Q: The target is the BMC circularly permuted domain of EutL, a bacterial microcompartment shell protein from Clostridium perfringens.

Its sequence is: GFVSANEDDSICYYAQCVSRTGSYLSKTAGIREGEALAYLVAPPLEAMYALDAALKAADVEMCEFFAPPTETNFAGALLTGSQSACKAACDAFAEAVQSVASNPLGF

The starting 67-residue minibinder is: QNYENWSDEELLDFFINFSLEDYRKNYPGLYSDEEIIQRLERVFEAMKEGGYHRLLLVKLAEMYYNQ

Co-folded model of the target and the binder:
């Protein structure tokens, strides 16, 4: 589920490594069933910073991108690669969101 | 509209205006305008180091204007 990135819980994010996609997620992402995804969500500013970090940290490619305007204030992406690359992308994403959210003027 | 042809300056200007609008609407009082602008400039510079600023911000602009 969504995780708090800072002490006052004003910024939350979601970073899930889906190690083997089923039929629905694989079709949505345009990959073969059983291939891995990093499912990454954060508010738009944090998401732009953290998606950049994820793409730099692992051999992954973007399958889908989503952003406002919507009813929710979230942006994010589905990234694909090996299971280990998707895990690394999730870890890099989470660390980057926490860095930006925890230290807004100094990150 | 072909956002792939926007300059880095146009992409940064879009990112700033998008974020000011977004934060005022969804997080009133969380950050001042000056804090948001400062953060965006730093984020943009970080993204430029790997070149992903164009990939990500063109997609953001496409989502924003093409709905």
């Amino acid at each position: 589920g969504f995780v708090s990135a800072n002490e006052d819980d004003s910024i939350c994010y979601y970073a899930q490594c889906v190690s083997r996609t089923g039929s629905y997620l694989s079709k949505t992402a345009g990959i073969r069933e059983g291939e891995a995804l990093a499912y990454l969500v954060a508010p738009p500013l944090e998401a732009m910073y953290a998606l950049d970090a994820a793409l730099k940290a692992a051999d992954v490619e973007m399958c889908e991108f989503f952003a406002p305007p919507t009813e929710t204030n979230f942006a994010g992406a589905l990234l694909t690669g090996s299971q280990s690359a998707c895990k690394a992308a999730c870890d890099a994403f989470a660390e980057a969101v926490q860095s930006v959210a925890s230290n807004p003027l100094g990150f | 509209q072909n956002y792939e042809n926007w300059s880095d300056e146009e992409l940064l200007d879009f990112f700033i205006n998008f974020s000011l609008e977004d934060y005022r609407k969804n997080y009133p009082g969380l950050y001042s305008d000056e804090e948001i602008i400062q953060r965006l400039e730093r984020v943009f510079e970080a993204m430029k180091e790997g070149g992903y600023h164009r990939l990500l911000l063109v997609k953001l602009a496409e989502m924003y204007y093409n709905q």

Where do they meet?

A: The binder's three helices cover a largely nonpolar site. It includes the target helix carrying P44, L45, E46, M48 and Y49, a strand bearing F65, and loops around P68, N73 and F107. All structures and binding changes here are computed predictions, not measurements.

Q: Each round changes the binder and is compared with the current lead, the best design so far. What does Y27→S do to the starting design?

A: It gives a poorer predicted binder. The loop tyrosine rests against target P43, while serine finds no stable contact, and binder F18 loses target P68. The ring probably provides useful cover for the proline in this design, and Y27 stays.

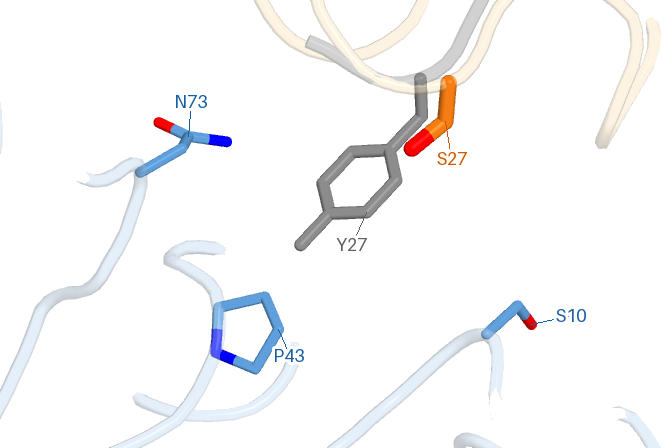
Y27→S near target S10, P43 and N73, with the old side chain gray, the new one orange and target residues blue. Each close-up shows one of several predicted models, with close polar atoms joined by dashes; the description keeps to bonds found in a majority of the models.

Q: What about V43→I with A46→T, both in helix 2?

A: The pair is predicted to be neutral. Isoleucine keeps valine's contacts with target Y49 and F107 and adds L45, but binder R39 loses its own contact with that leucine. Threonine repeats alanine's packing against target Y49 and its backbone hydrogen bond to target K56. Neither substitution is kept.

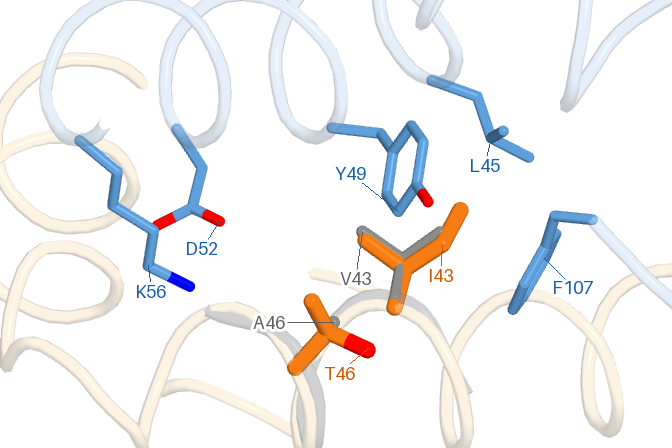
V43→I and A46→T beside target L45, Y49, K56 and F107.

Q: And D22→Q, Y27→D, L56→I and M63→S together?

A: They are expected to reduce affinity greatly. Binder position 22 gives up its hydrogen bond to target N73, position 27 leaves target P43, and S63 retains target F65 but not F66 or A67. The binder's polar links to target E46 also disappear. Binder I56 does add target M48 and L55, but its effect cannot be separated from these losses. The starting design remains the current lead.

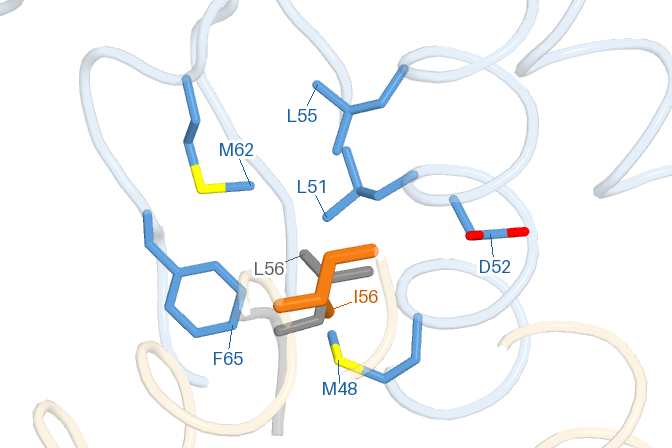
L56→I among target M48, L51, D52 and L55.

Q: How does D22→H fare alone?

A: It is predicted to be beneficial, and this design becomes the current lead. In helix 1, aspartate only hydrogen-bonds to target N73. Histidine lies against target P44, P68 and N73 and bonds to the N73 backbone. Its ring likely suits the nonpolar prolines better than a carboxylate does, while still offering a polar nitrogen.

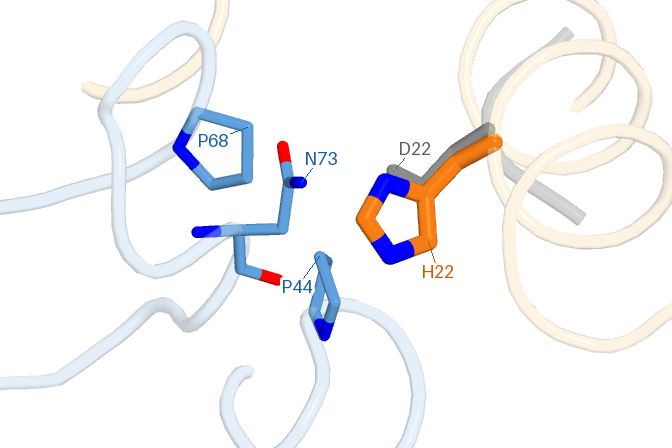
D22→H with target P44, P68 and N73.

Q: What happens with Y52→V in helix 3?

A: The result is a far poorer predicted binder, so Y52 stays. Tyrosine spans target D52, L55 and K56, whereas valine reaches only D52. Nearby, binder L56 shifts its contacts and binder L57 loses target M48. A short, branched side chain apparently cannot cover this end of the target helix.

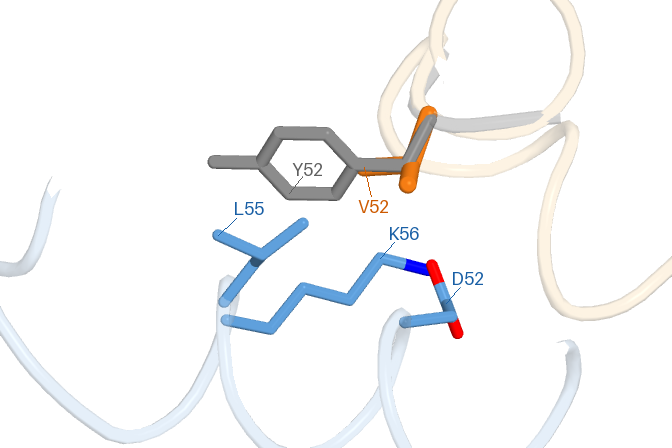
Y52→V beside target D52, L55 and K56.

Q: How about L30→R with V43→I?

A: That combination is computed to be unfavorable and is dropped. In the binder's loop, arginine trades leucine's packing against target S10 and I11 for a salt bridge to target D8 and a hydrogen bond to S10. Isoleucine adds target L45 and V100. However, binder H22 loses target P68 and its bond to the N73 backbone, which may outweigh the gains.

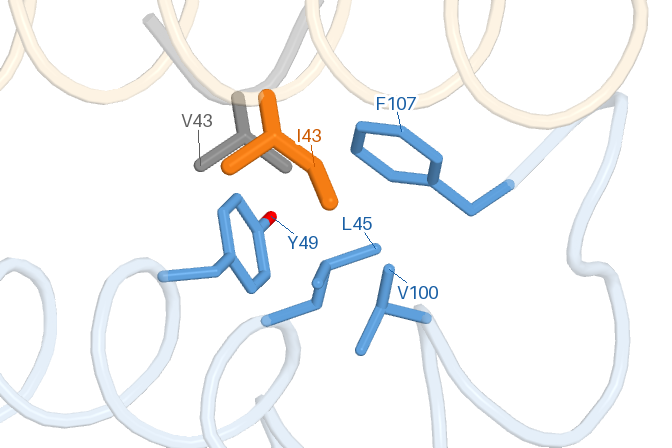
V43→I among target L45, Y49, V100 and F107.

Q: What comes of N26→F, L30→K, L56→I and Y64→F?

A: Together they are predicted to be deleterious. Binder F26 lies against target T72 and N73 but cannot make asparagine's side-chain hydrogen bond, and F64 loses tyrosine's contact with target P69. Binder K30 pairs with target D8, and I56 again adds target M48 and L55. No single substitution can be blamed, and none is carried forward.

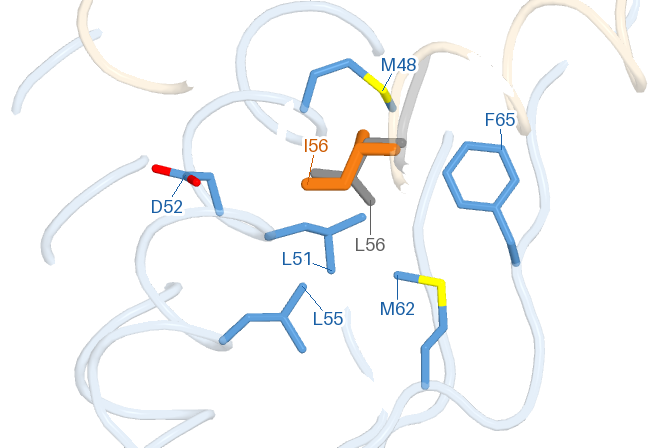
L56→I with target M48, L51, D52 and L55.

Q: And H22→I with L60→W?

A: This is a better predicted binder and becomes the current lead. In helix 3, leucine touches only target F65. Tryptophan also reaches target P44, M48, A67 and P68, and hydrogen-bonds to the P68 backbone. Binder I22 preserves histidine's packing without its hydrogen bond. The broad indole plausibly fills space between the target's helix and loop, though neither substitution is tested alone.

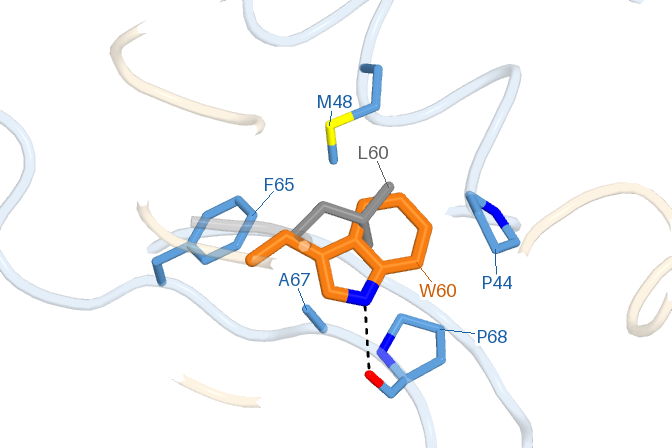
L60→W among target P44, M48, F65, A67 and P68.

Q: What do Y27→F and M63→E do?

A: Predicted affinity is essentially unchanged, and the current lead stands. Phenylalanine keeps target P43 and exchanges I11 for F74. In helix 3, glutamate touches target A67 where methionine touches F65. The contacts seem to be redistributed with little net effect.

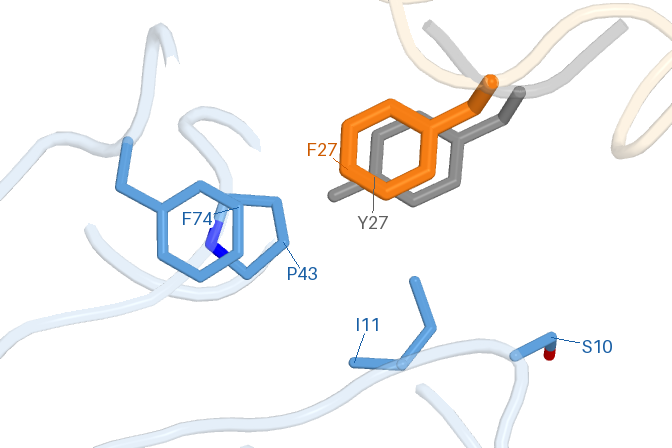
Y27→F near target I11, P43 and F74.

Q: What about R39→I in helix 2?

A: It is predicted to be neutral and is not adopted. Arginine's salt bridge to target E46 goes, as do its bonds to the target backbone at V100 and P104. Isoleucine still packs against target L45, P104 and F107, and binder Y31 now hydrogen-bonds to target E46. This suggests that nonpolar bulk suffices here, perhaps because another residue can partner the glutamate.

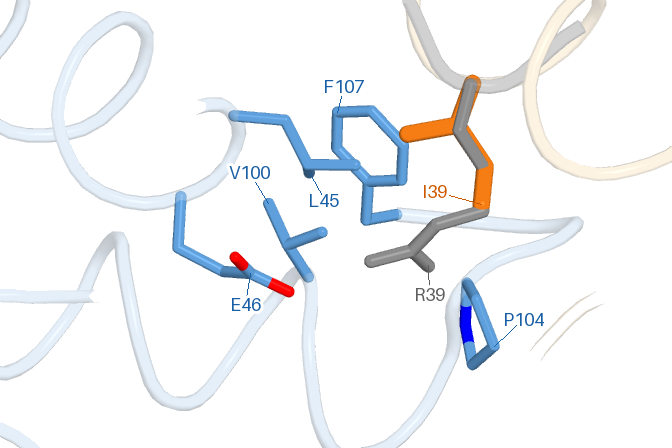
R39→I beside target L45, E46, P104 and F107.

Q: Suppose F18→Y, Y27→D, R39→I and W60→L come together?

A: The set is expected to leave affinity about the same, so the current lead holds. Binder Y18 hydrogen-bonds to the backbone of target P68, while L60 retreats to target M48 and F65. Binder D27 only grazes the target, and I39 keeps arginine's nonpolar contacts. Losing the rings at binder positions 27 and 60 is tolerable here, possibly through compensation.

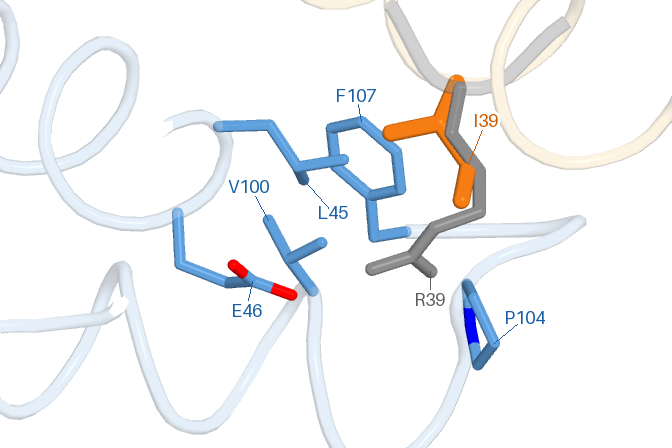
R39→I with target L45, E46, V100, P104 and F107.

Q: And Y27→F by itself?

A: Alone, it is computed to be unfavorable, so tyrosine stays. Both rings touch target I11 and P43, so the direct contacts do not explain the difference. Elsewhere some contacts form and others go, including that of binder Y23 with target P43.

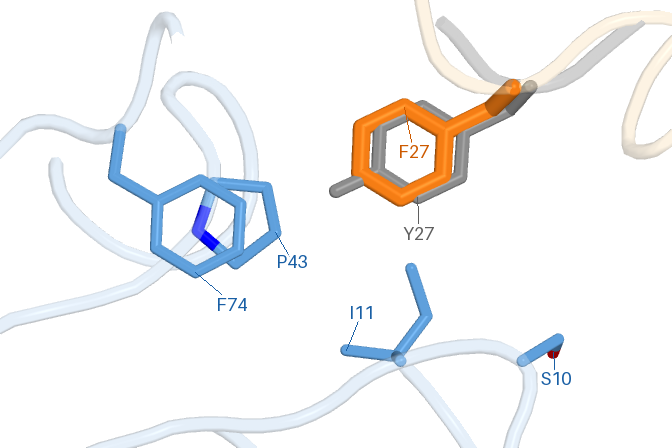
Y27→F beside target S10, I11, P43 and F74.

Q: What follows from I22→H, R39→I, W60→L and M63→E?

A: They are expected to enhance affinity, and all four pass into the current lead. Histidine regains its bond to the backbone of target N73, and binder I39 sits against target L45, P104 and F107. Binder L60 covers less than tryptophan, but F18 regains target P44. Binder E63 lies along target F65 and A67 without a salt bridge. R39→I is neutral alone and M63→E belongs to a neutral pair, so the gain may depend on the combination.

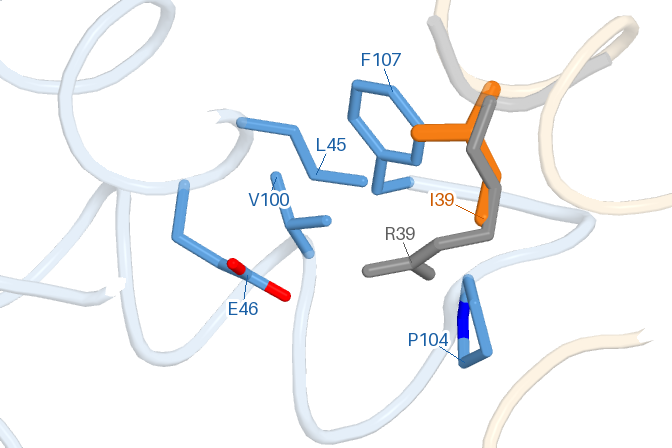
R39→I among target L45, E46, P104 and F107.

Q: How do N2→D, H22→D, I39→R and L40→A fare?

A: They make a poorer predicted binder and are discarded. Binder position 2 has no lasting target contact either way. Binder D22 keeps only target P44, and A40 scarcely reaches target L45, which leucine packs against. Arginine restores the salt bridge to target E46, but apparently that cannot offset the lost packing.

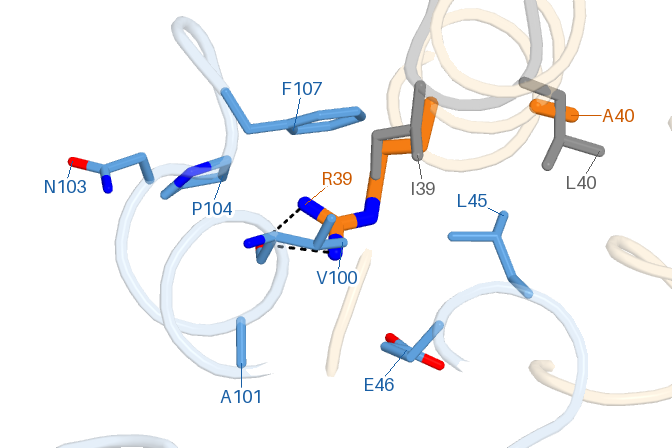
I39→R and L40→A near target L45, E46, V100 and F107.

Q: What does F15→Y do in helix 1?

A: It is predicted to be deleterious, and F15 stays. Phenylalanine packs against target L45 and M48. Tyrosine keeps M48 but replaces the L45 packing with a hydrogen bond to its backbone, and binder Y31 also loses that leucine. Placing a hydroxyl in this greasy patch may cost more than the bond returns.

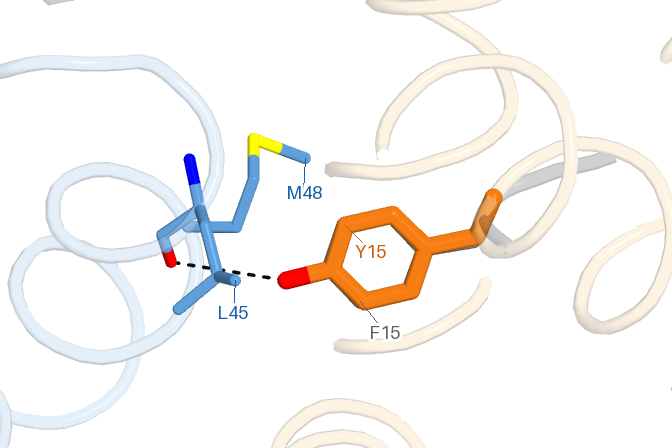
F15→Y with target L45 and M48.

Q: What about H22→Y, R42→I, K59→I and Y64→V?

A: This group is computed to be unfavorable and is not kept. Binder Y22 retains much of histidine's role. Binder I42 still touches target F107 but cannot donate arginine's hydrogen bonds to the G106 and F107 backbone. Binder I59 loses target M62, while position 64 remains marginal. The lost bonds are a plausible cause, though they are not isolated.

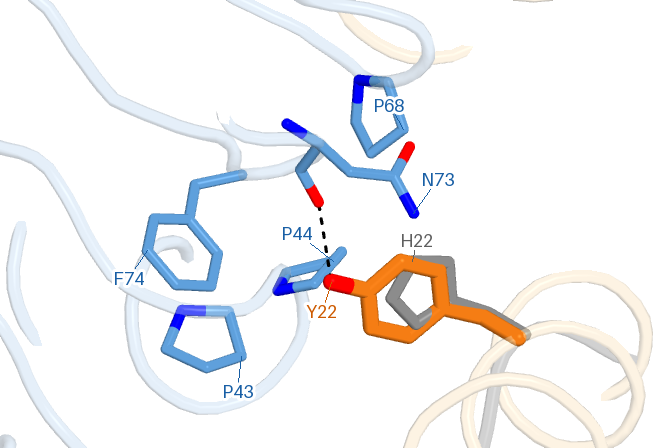
H22→Y near target P44, P68 and N73.

Q: And Y23→I, E35→F, R42→H and Y64→L?

A: They are expected to reduce affinity sharply, leaving the current lead in place. The binder cannot be placed reliably on the target, so its new contacts are unknown. Before the change, binder Y23 covers target P43, P44 and L45, E35 touches target L105, and R42 bonds to the target backbone at G106 and F107. Disturbing both helices 1 and 2 may be too much.

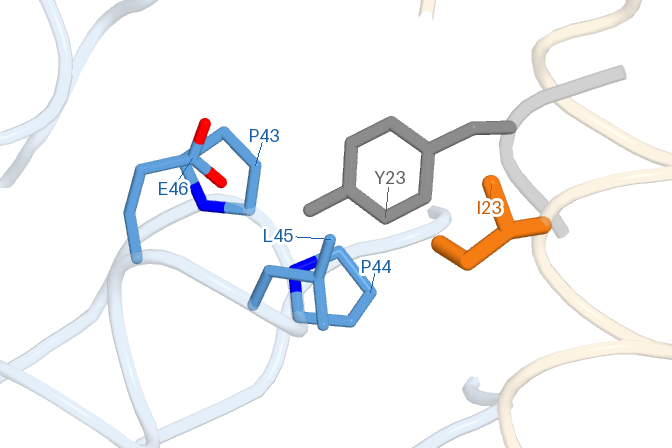
Y23→I with target P43, P44, L45 and E46.

Q: What does Y23→M do alone?

A: It yields a poorer predicted binder, so Y23 is retained. Besides packing, tyrosine hydrogen-bonds to target E46 and the L45 backbone. Methionine holds no persistent contact, and binder F15 and Y31 both lose target L45. A flexible nonpolar chain seems unable to replace a rigid ring with a polar tip.

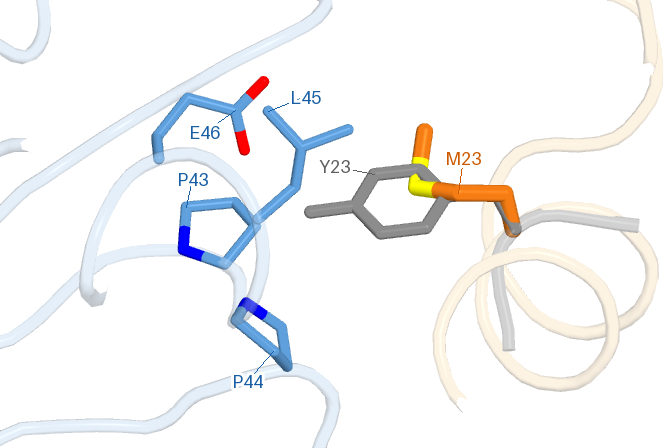
Y23→M beside target P43, P44, L45 and E46.

Q: Which design is best overall?

A: The design from round 13 is a far better predicted binder than the start, with a confidently modelled interface. Its net substitutions are D22→H, R39→I and M63→E.

Its sequence is: QNYENWSDEELLDFFINFSLEHYRKNYPGLYSDEEIIQILERVFEAMKEGGYHRLLLVKLAEEYYNQ

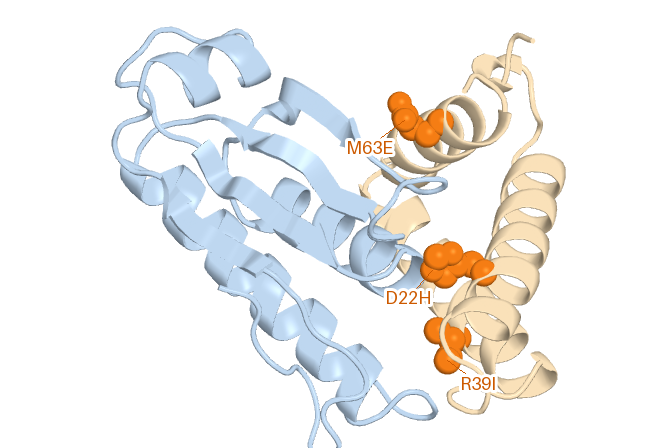
The final complex, with the target pale blue, the binder pale orange and side chains that differ from the start as orange spheres.

Q: What does this target want from a binder?

A: The predictions favor nonpolar cover over target P44, L45 and M48, with well-placed hydrogen bonds alongside. Single substitutions give the clearest support to binder F15 at target L45 and M48, H22 between the target prolines and N73, Y23 reaching target E46, and Y52 across target L55 and K56. Binder Y27 is preferred to serine or phenylalanine, although some combinations tolerate its loss.

Binder position 39 accepts isoleucine in place of a salt-bridging arginine. Grouped substitutions suggest, less firmly, keeping the binder's L40, a hydrogen-bond donor like R42, and leucine or tryptophan at 60. The predictions argue against shrinking binder Y52, removing the ring at 23 or adding a hydroxyl at 15, and they show no gain from designs that add bulk at 43 or a salt bridge from 30.